The target is the GATase cobBQ-type domain of cobyric acid synthase from Saccharophagus degradans.

Target sequence: HLKIRVPVWQRISNHTDFDPLRLHPQVDFAFVGPGQSLEGADLIILPGTKNTIADLNFMRSQGWDTQLAKHLRYGGKVLGICGGLQMLGTALHDPHGIESPASSVNGLGYLDFETTFTQHKTLLNLQGELHINDKPVAISGYEIHAGLSTGPAFQRPIIYCEGQPEGCRSADDQIIATYWHGLFSQPSA

Starting minibinder sequence: MNLEEMREYDRESNRLFKDLVQWFRLVNHARGFPGDDSEEEKREFYRKLSEALDAMKEFDEENQERYDEGVDEEERRQ

Backbone model:
């Protein structure tokens, strides 16, 4: 089975979005908690968070940043969602103290962009197209606006919504990231 | 595995990853918005997801050990 691992932040958001993968019979899915290892994963999904800077510090305290680096070096894949996308950039700036006292911290540095946190928090239900292969696929999702991310990585978006690009990826497509939550199909009850 | 083979591995592995991500889907049927999937569409997406998972697993099982040895060898040269 494909090993999919999701590190559990202390302020993780939208974790029930993973239920379709967790229940899929062909997926060896696990949430990875404190003191546990990300090693051996095929895919690491960096989930959303209610406080990205605090949870980036938490993930570093667990050594998961070092394990993520090894994972990528050995060809492992990464999908970043919302706060998980924000961690993958080069820097996070919180000039207004939205998440913590006003500060700036280094991101994980895998994608060439920076994020600035803002006080704009909206929930948008969205429909668009996924453009990561030759044939676009219709998708829907939702987005919570809690920051502005800018940089060259967004020249390679993954989603178009009403003609507007969203998301980004590494040059080799080993890392894919989006602000959109709810990317996974839910099983029928 | 030599460097050229590792680059070919990366290219195909990442193509399979893009295929997998393509079949991760939102299902918004509970809200009644336009674009809600029918039961038939949901089964097709699940089937496509299953195929992408199998392809990636099979590729990893066939190649991962040789690839990992290549990574280890390259690190020893540094």
């Amino acid at each position: 089975h494909l090993k999919i691992r999701v590190p559990v932040w202390q302020r993780i958001s939208n974790h029930t979005d993973f239920d379709p993968l967790r229940l899929h019979p062909q997926v060896d899915f696990a949430f990875v908690g404190p003191g546990q290892s990300l090693e051996g994963a095929d895919l690491i999904i960096l989930p959303g968070t209610k406080n990205t800077i605090a949870d980036l510090n938490f993930m570093r305290s667990q050594g998961w940043d070092t394990q993520l680096a090894k994972h990528l070096r050995y060809g492992g894949k990464v999908l970043g969602i919302c706060g998980g996308l924000q961690m993958l950039g080069t820097a996070l700036h919180d000039p207004h103290g939205i998440e913590s006292p006003a500060s700036s911290v280094n991101g994980l540095g895998y994608l060439d962009f920076e994020t600035t946190f803002t006080q704009h928090k909206t929930l948008l239900n969205l429909q668009g197209e996924l453009h990561i292969n030759d044939k676009p696929v219709a998708i829907s999702g939702y987005e919570i606006h809690a920051g502005l991310s800018t940089g060259p990585a967004f020249q390679r978006p993954i989603i178009y919504c009403e003609g507007q690009p969203e998301g980004c990826r590494s040059a080799d497509d080993q890392i894919i990231a989006t602000y959109w939550h709810g990317l996974f199909s839910q099983p029928s009850a | 595995m030599n460097l050229e083979e590792m680059r070919e591995y990366d290219r195909e592995s990442n193509r399979l990853f893009k295929d997998l991500v393509q079949w991760f889907r939102l299902v918004n049927h509970a809200r009644g918005f336009p674009g809600d999937d029918s039961e038939e569409e949901k089964r097709e997406f699940y089937r496509k997801l299953s195929e992408a998972l199998d392809a990636m697993k099979e590729f990893d099982e066939e190649n991962q050990e040789r690839y990992d040895e290549g990574v280890d060898e390259e690190e020893r040269r540094q």

Every structure here is computed, and every effect reflects a model's assessment of the interface rather than a measurement.

What does N14→S/K18→W/R25→L do to the binder's first helix? N14 hydrogen-bonds to target K77 and D172, K18 forms a salt bridge with target D173, and R25 contacts target V137 and A138.

Prediction: Computed binding goes down sharply, and the starting design remains the parent sequence. The binder shifts, with W18 against target K77, I132 and Q174 through I176, while binder S13 loses its bond to target K77. Tryptophan's bulk may displace the helix, but any of the three mutations could contribute.

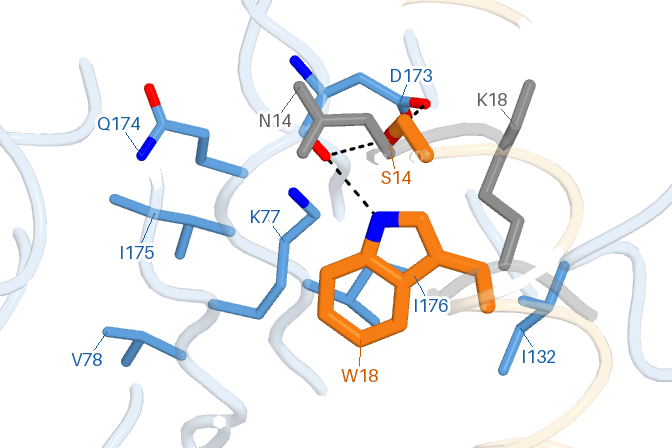
K18→W and N14→S near target K77, I132, D173 and I176, with old side chains gray, new ones orange and target residues blue. Throughout, dashed lines are the polar contacts of just the one model drawn; the description keeps to bonds found in a majority of the models.

How does S50→F fare in the second helix, where the serine hydrogen-bonds to target H24 and Q26?

Prediction: The mutant outperforms in silico and becomes the parent sequence. F50 rests against target L23 and H24, and the binder repositions, bringing its L49 onto target P20. This partly nonpolar patch probably suits a ring better than a small hydroxyl.

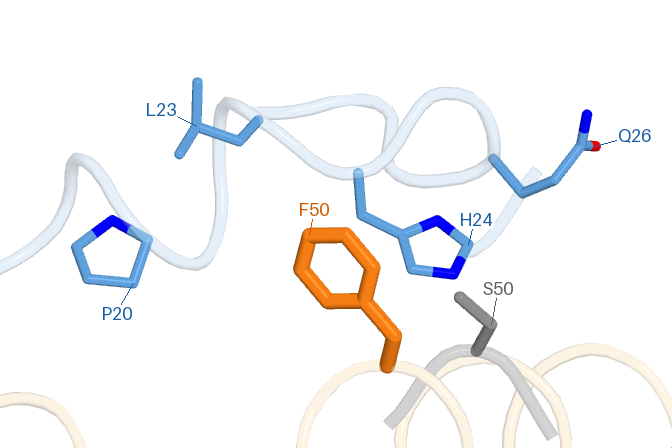
S50→F beside target P20, L23, H24 and Q26.

Binder K18 now touches target I176 and lies near the positive target R169. What follows from reversing its charge with K18→D?

Prediction: Computed binding holds level, and the parent sequence stays. D18 forms a salt bridge with target R169 and touches target I132. The cost of stripping water from the charges may offset their attraction.

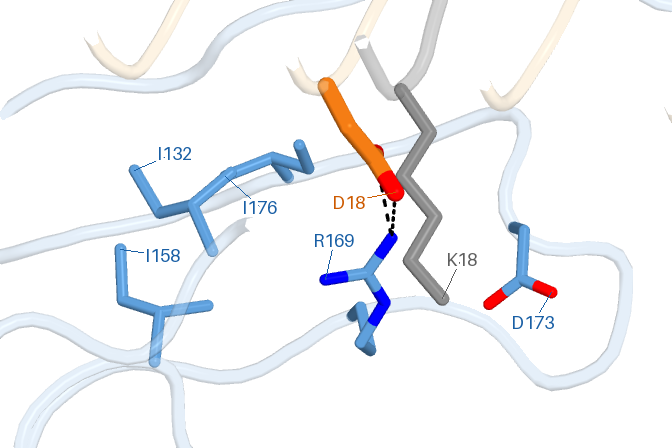
K18→D among target I132, R169, D173 and I176.

Does D37→Y matter, at a binder loop position with no consistent target contact?

Prediction: There is no appreciable predicted gain or loss, and the mutation is set aside. Y37 only grazes target I132, N133 and E162, probably burying little surface.

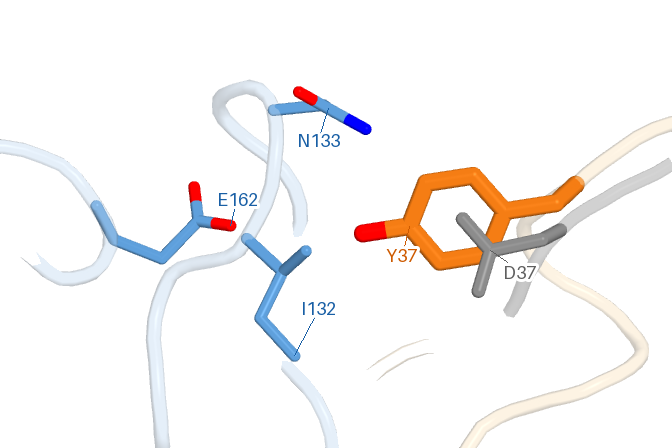
D37→Y with target I132, N133 and E162.

What about reversing two charges with K18→D/K57→D? K18 neighbors target R169, while K57, in the second helix, lies against target H1 and Q26.

Prediction: A large predicted loss leaves the parent sequence in place. The model cannot position the binder reliably, so contacts offer no explanation. Since K18→D alone is neutral, suspicion falls on K57→D.

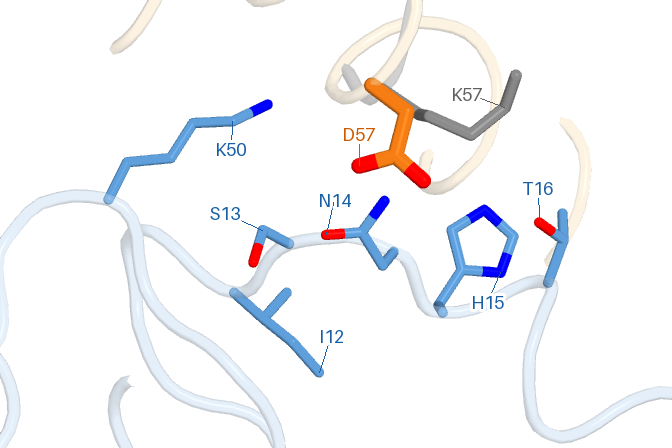
K57→D, with the old binder laid onto the new pose, near target I12, N14, H15 and K50.

And K57→D alone, replacing only the lysine beside target H1 and Q26?

Prediction: Predicted affinity again falls steeply, and the mutant is dropped. Its placement is also uncertain. This mutation is enough to unsettle the modelled complex in this parent sequence, though the mechanism is unclear.

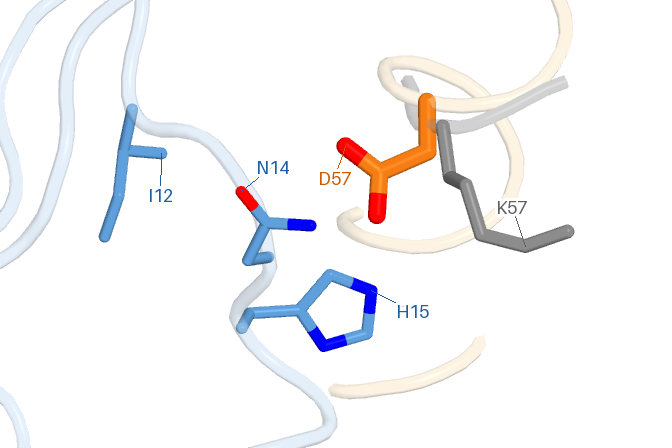
K57→D, with the old binder laid onto the new pose, near target I12, N14 and H15.

What happens with F24→L, where the first helix presses a ring against target L21, L79 and W180?

Prediction: Predicted affinity is about the same, and F24 stays. Of those partners, leucine keeps only target L21. New contacts nearby, including binder L26 with target L130, may compensate.

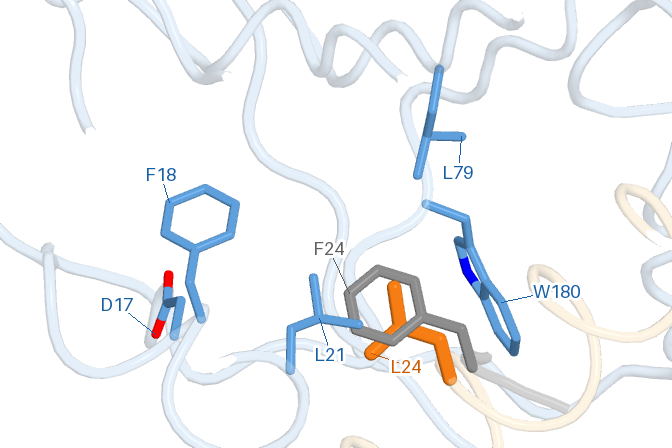
F24→L among target F18, L21, L79 and W180.

How does the first helix respond to K18→D/R25→M/H29→A? K18 sits near target R169, R25 lies on target I159 and W180, and H29 brushes target L183 and F184.

Prediction: A slight predicted gain makes this the parent sequence. D18 pairs with target R169, M25 nestles against target L130, I158 and W180, and A29 meets target I139. Methionine plausibly suits these hydrophobic surroundings better than charged arginine, but its contribution is not isolated.

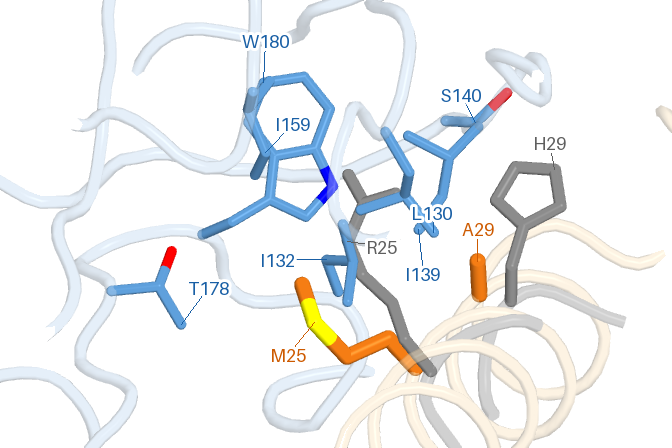
R25→M and H29→A near target L130, I139, I159 and W180.

What does K57→D do in this background, with the lysine still touching target H1 and Q26?

Prediction: Computed binding hardly moves, and K57 is retained. D57 hydrogen-bonds to the backbone of target H1 and L2. Perhaps the revised first helix anchors the binder enough to tolerate the change: a mutation's effect can depend on distant residues.

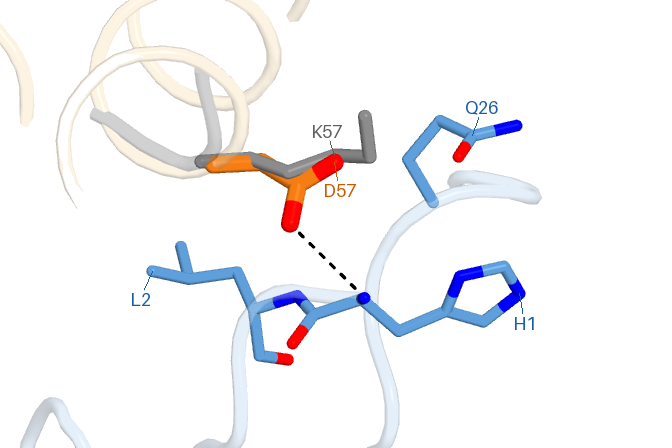
K57→D beside target H1, L2 and Q26.

What comes of D54→S/M56→Y/Y67→F along the second helix? D54 hydrogen-bonds to target H24, M56 touches target L2 and K77, and Y67 covers target Y74 and G75.

Prediction: The mutant underperforms in silico and is not kept. All three positions retain their partners, yet binder Y46 and L49 lose target P20, and binder F50 loses target L23. That loosening may explain the result, without singling out one mutation.

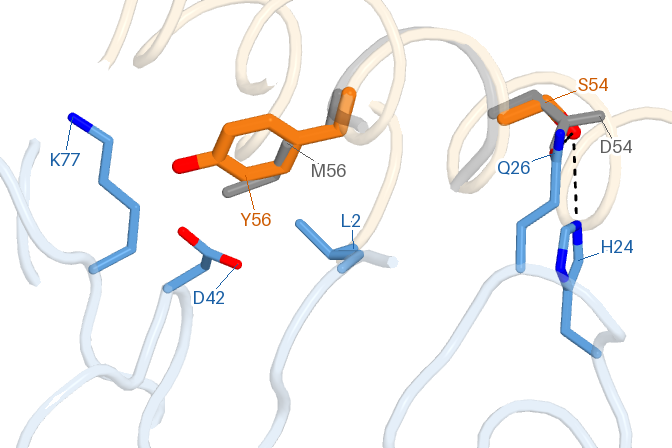
M56→Y and D54→S with target L2, H24, Q26 and K77.

How does F33→V/M56→Y compare? Loop residue F33 lies along target S140, G141 and Y142, and M56 against target L2 and K77.

Prediction: Predicted affinity is essentially unchanged, so neither mutation carries forward. Y56 keeps methionine's partners, while V33 merely skims target S140. The loop's phenyl ring seems dispensable in this combination.

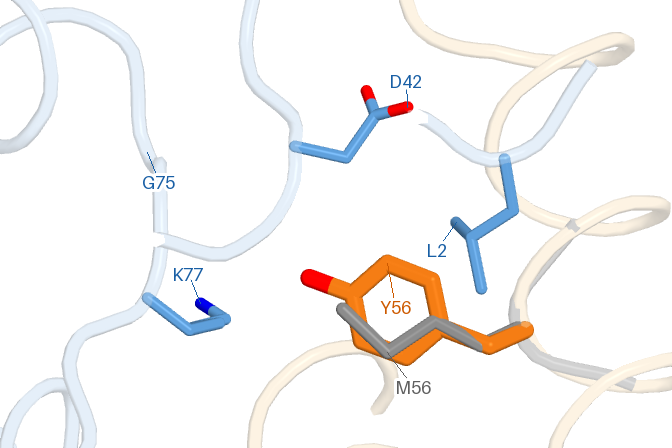
M56→Y near target L2, D42, G75 and K77.

What is the effect of M25→F/N28→L/L53→M? M25 contacts target L130, I158 and W180, N28 hydrogen-bonds to the backbone of target D17, and L53 touches target L21, H24 and V27.

Prediction: Predicted affinity is slightly lower, and the parent sequence stands. F25 trades target I158 and W180 for L79 and T178, L28 cannot make asparagine's hydrogen bond, and M53 adds target L2. Altered packing or the missing bond could be responsible.

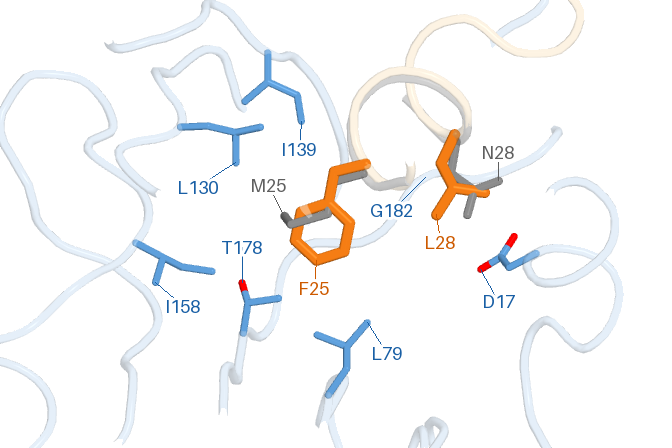
M25→F and N28→L among target D17, L79, L130 and T178.

What if two polar residues become aromatic, with N28→W/D72→Y? N28 bonds to the backbone of target D17, and D72, late in the second helix, to target Y74.

Prediction: The result is a slight predicted loss, and both are discarded. W28 still bonds to target D17 and reaches target I81, H181 and G182, but Y72 scarcely meets target Y74. Losing that hydrogen bond may outweigh the added packing.

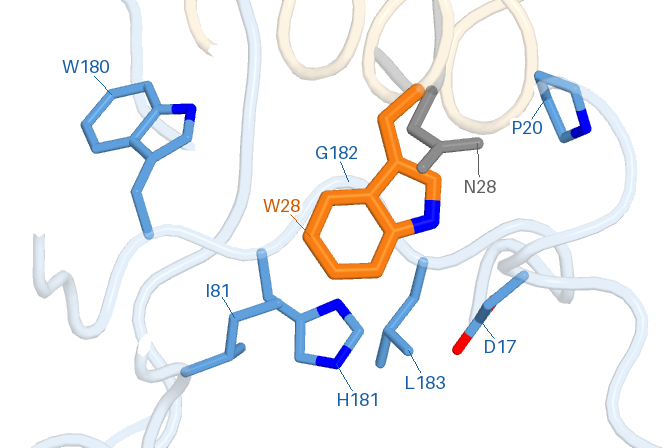
N28→W near target D17, I81, H181 and G182.

Where does S13→Q/F50→S/D72→G lead? S13 hydrogen-bonds to target K77, F50 covers target L23 and H24, and D72 bonds to target Y74.

Prediction: Computed binding goes down, so the parent sequence remains. Q13 still bonds to target K77, but S50 offers only a hydrogen bond to target H24, and G72 hardly reaches target Y74. The earlier S50→F result implicates the lost ring, though glycine may also destabilize the helix.

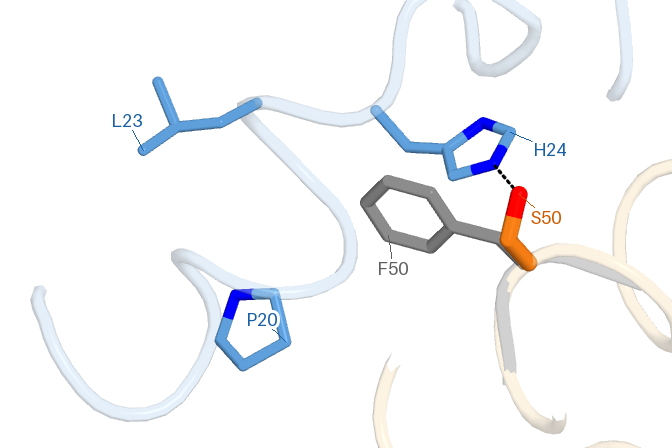
F50→S beside target P20, L23 and H24.

Does adding a charge through N28→E matter, where the asparagine contacts target D17 and L183?

Prediction: The mutant ties in silico, and N28 stays. E28 sits near the like-charged target D17 while touching target G182 and L183. Neither this repulsion nor the lost backbone bond appears decisive.

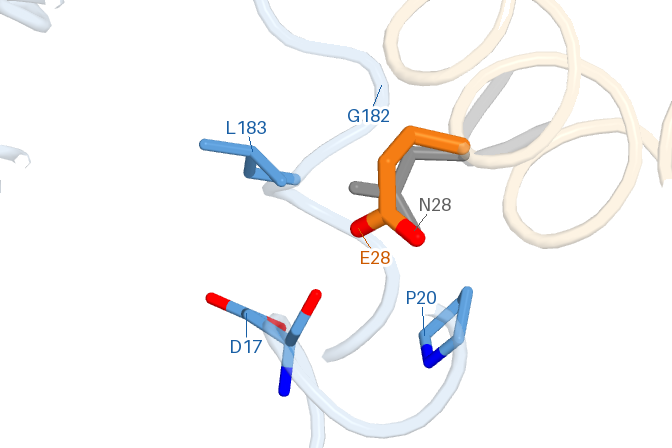
N28→E with target D17, P20, G182 and L183.

What does replacing two aspartates with D37→Y/D60→L do? D37 has no regular partner, and D60, in the second helix, lies near the negative target D42.

Prediction: Predicted affinity rises, making this mutant the parent sequence. Y37 hydrogen-bonds to the backbone of target S140, L60 rests on target D42, and binder Q64 gains a bond to that same aspartate. Relief of repulsion is a likely reason, although Y37, neutral earlier, now has a different partner and may contribute.

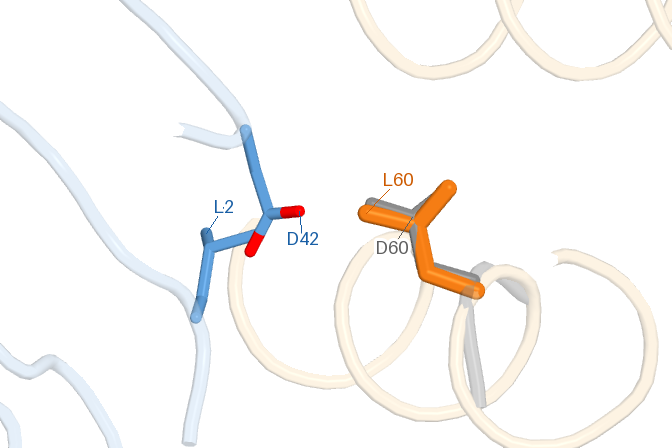
D60→L beside target L2 and D42.

How does D18→Q/Q22→Y fare? D18 forms the salt bridge with target R169, while Q22 touches target L130 and bonds to target N133.

Prediction: Computed binding stays level, and neither mutation is adopted. Q18 hydrogen-bonds to target R169, and Y22 spreads across target L130, N133, K135 and V137. The new interactions seem roughly to replace the old.

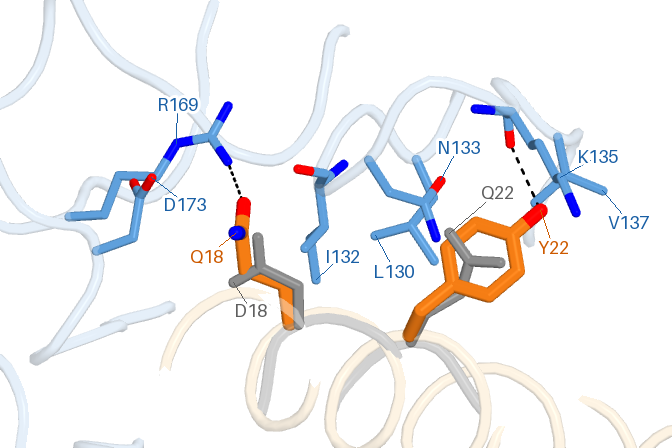
Q22→Y and D18→Q near target L130, N133, K135 and R169.

What happens when L60→N puts a polar amide where leucine touches target D42?

Prediction: Predicted affinity is much the same, and L60 stays. N60 hydrogen-bonds to target D42, while binder Q64 loses its bond there. That both neutral residues serve suggests that avoiding negative charge matters more here than hydrophobicity.

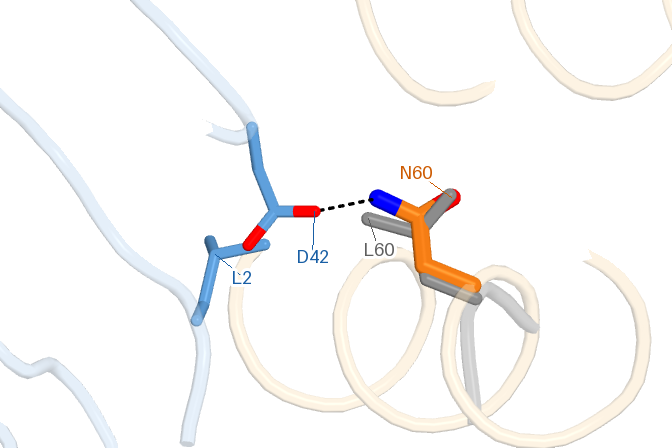
L60→N beside target L2 and D42.

The best design overall carries K18→D/R25→M/H29→A/D37→Y/S50→F/D60→L. Its predicted affinity is far higher than the starting design's, and its interface is modelled with confidence.

Final sequence: MNLEEMREYDRESNRLFDDLVQWFMLVNAARGFPGDYSEEEKREFYRKLFEALDAMKEFLEENQERYDEGVDEEERRQ

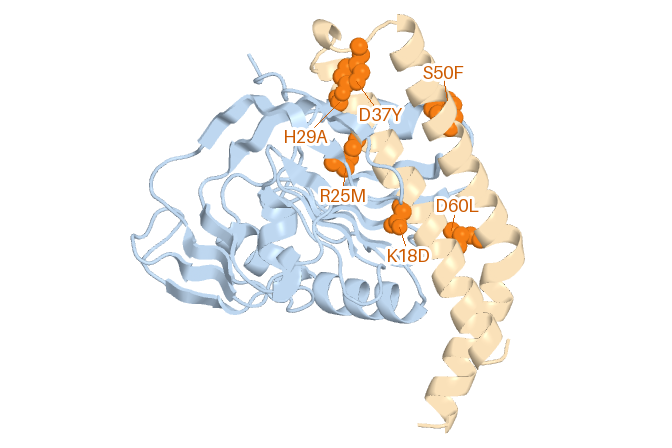
The whole final complex, with the target pale blue, the binder pale orange and side chains that differ from the start as orange spheres.

The predictions favor a binder with two hydrophobic helical faces. On the first, binder F17, never varied here, sits against target L43 and I176. Position 24 accepts phenylalanine or leucine against target L21, and methionine at 25 with alanine at 29 appears to suit the patch around target L130, I139 and W180. On the second, the clearest preference is phenylalanine over serine at 50, against target L23 and H24, flanked by binder L49 and L53.

Around this core, the predictions favor a neutral residue at binder position 60 beside target D42, in company with tyrosine at 37 near target S140. They allow aspartate or glutamine at 18 opposite target R169, and tentatively support keeping binder D72 for target Y74. They argue against combining tryptophan at 18 with serine at 14 and leucine at 25, and for caution with aspartate at 57, whose predicted cost ranges from negligible to severe depending on the rest of the binder.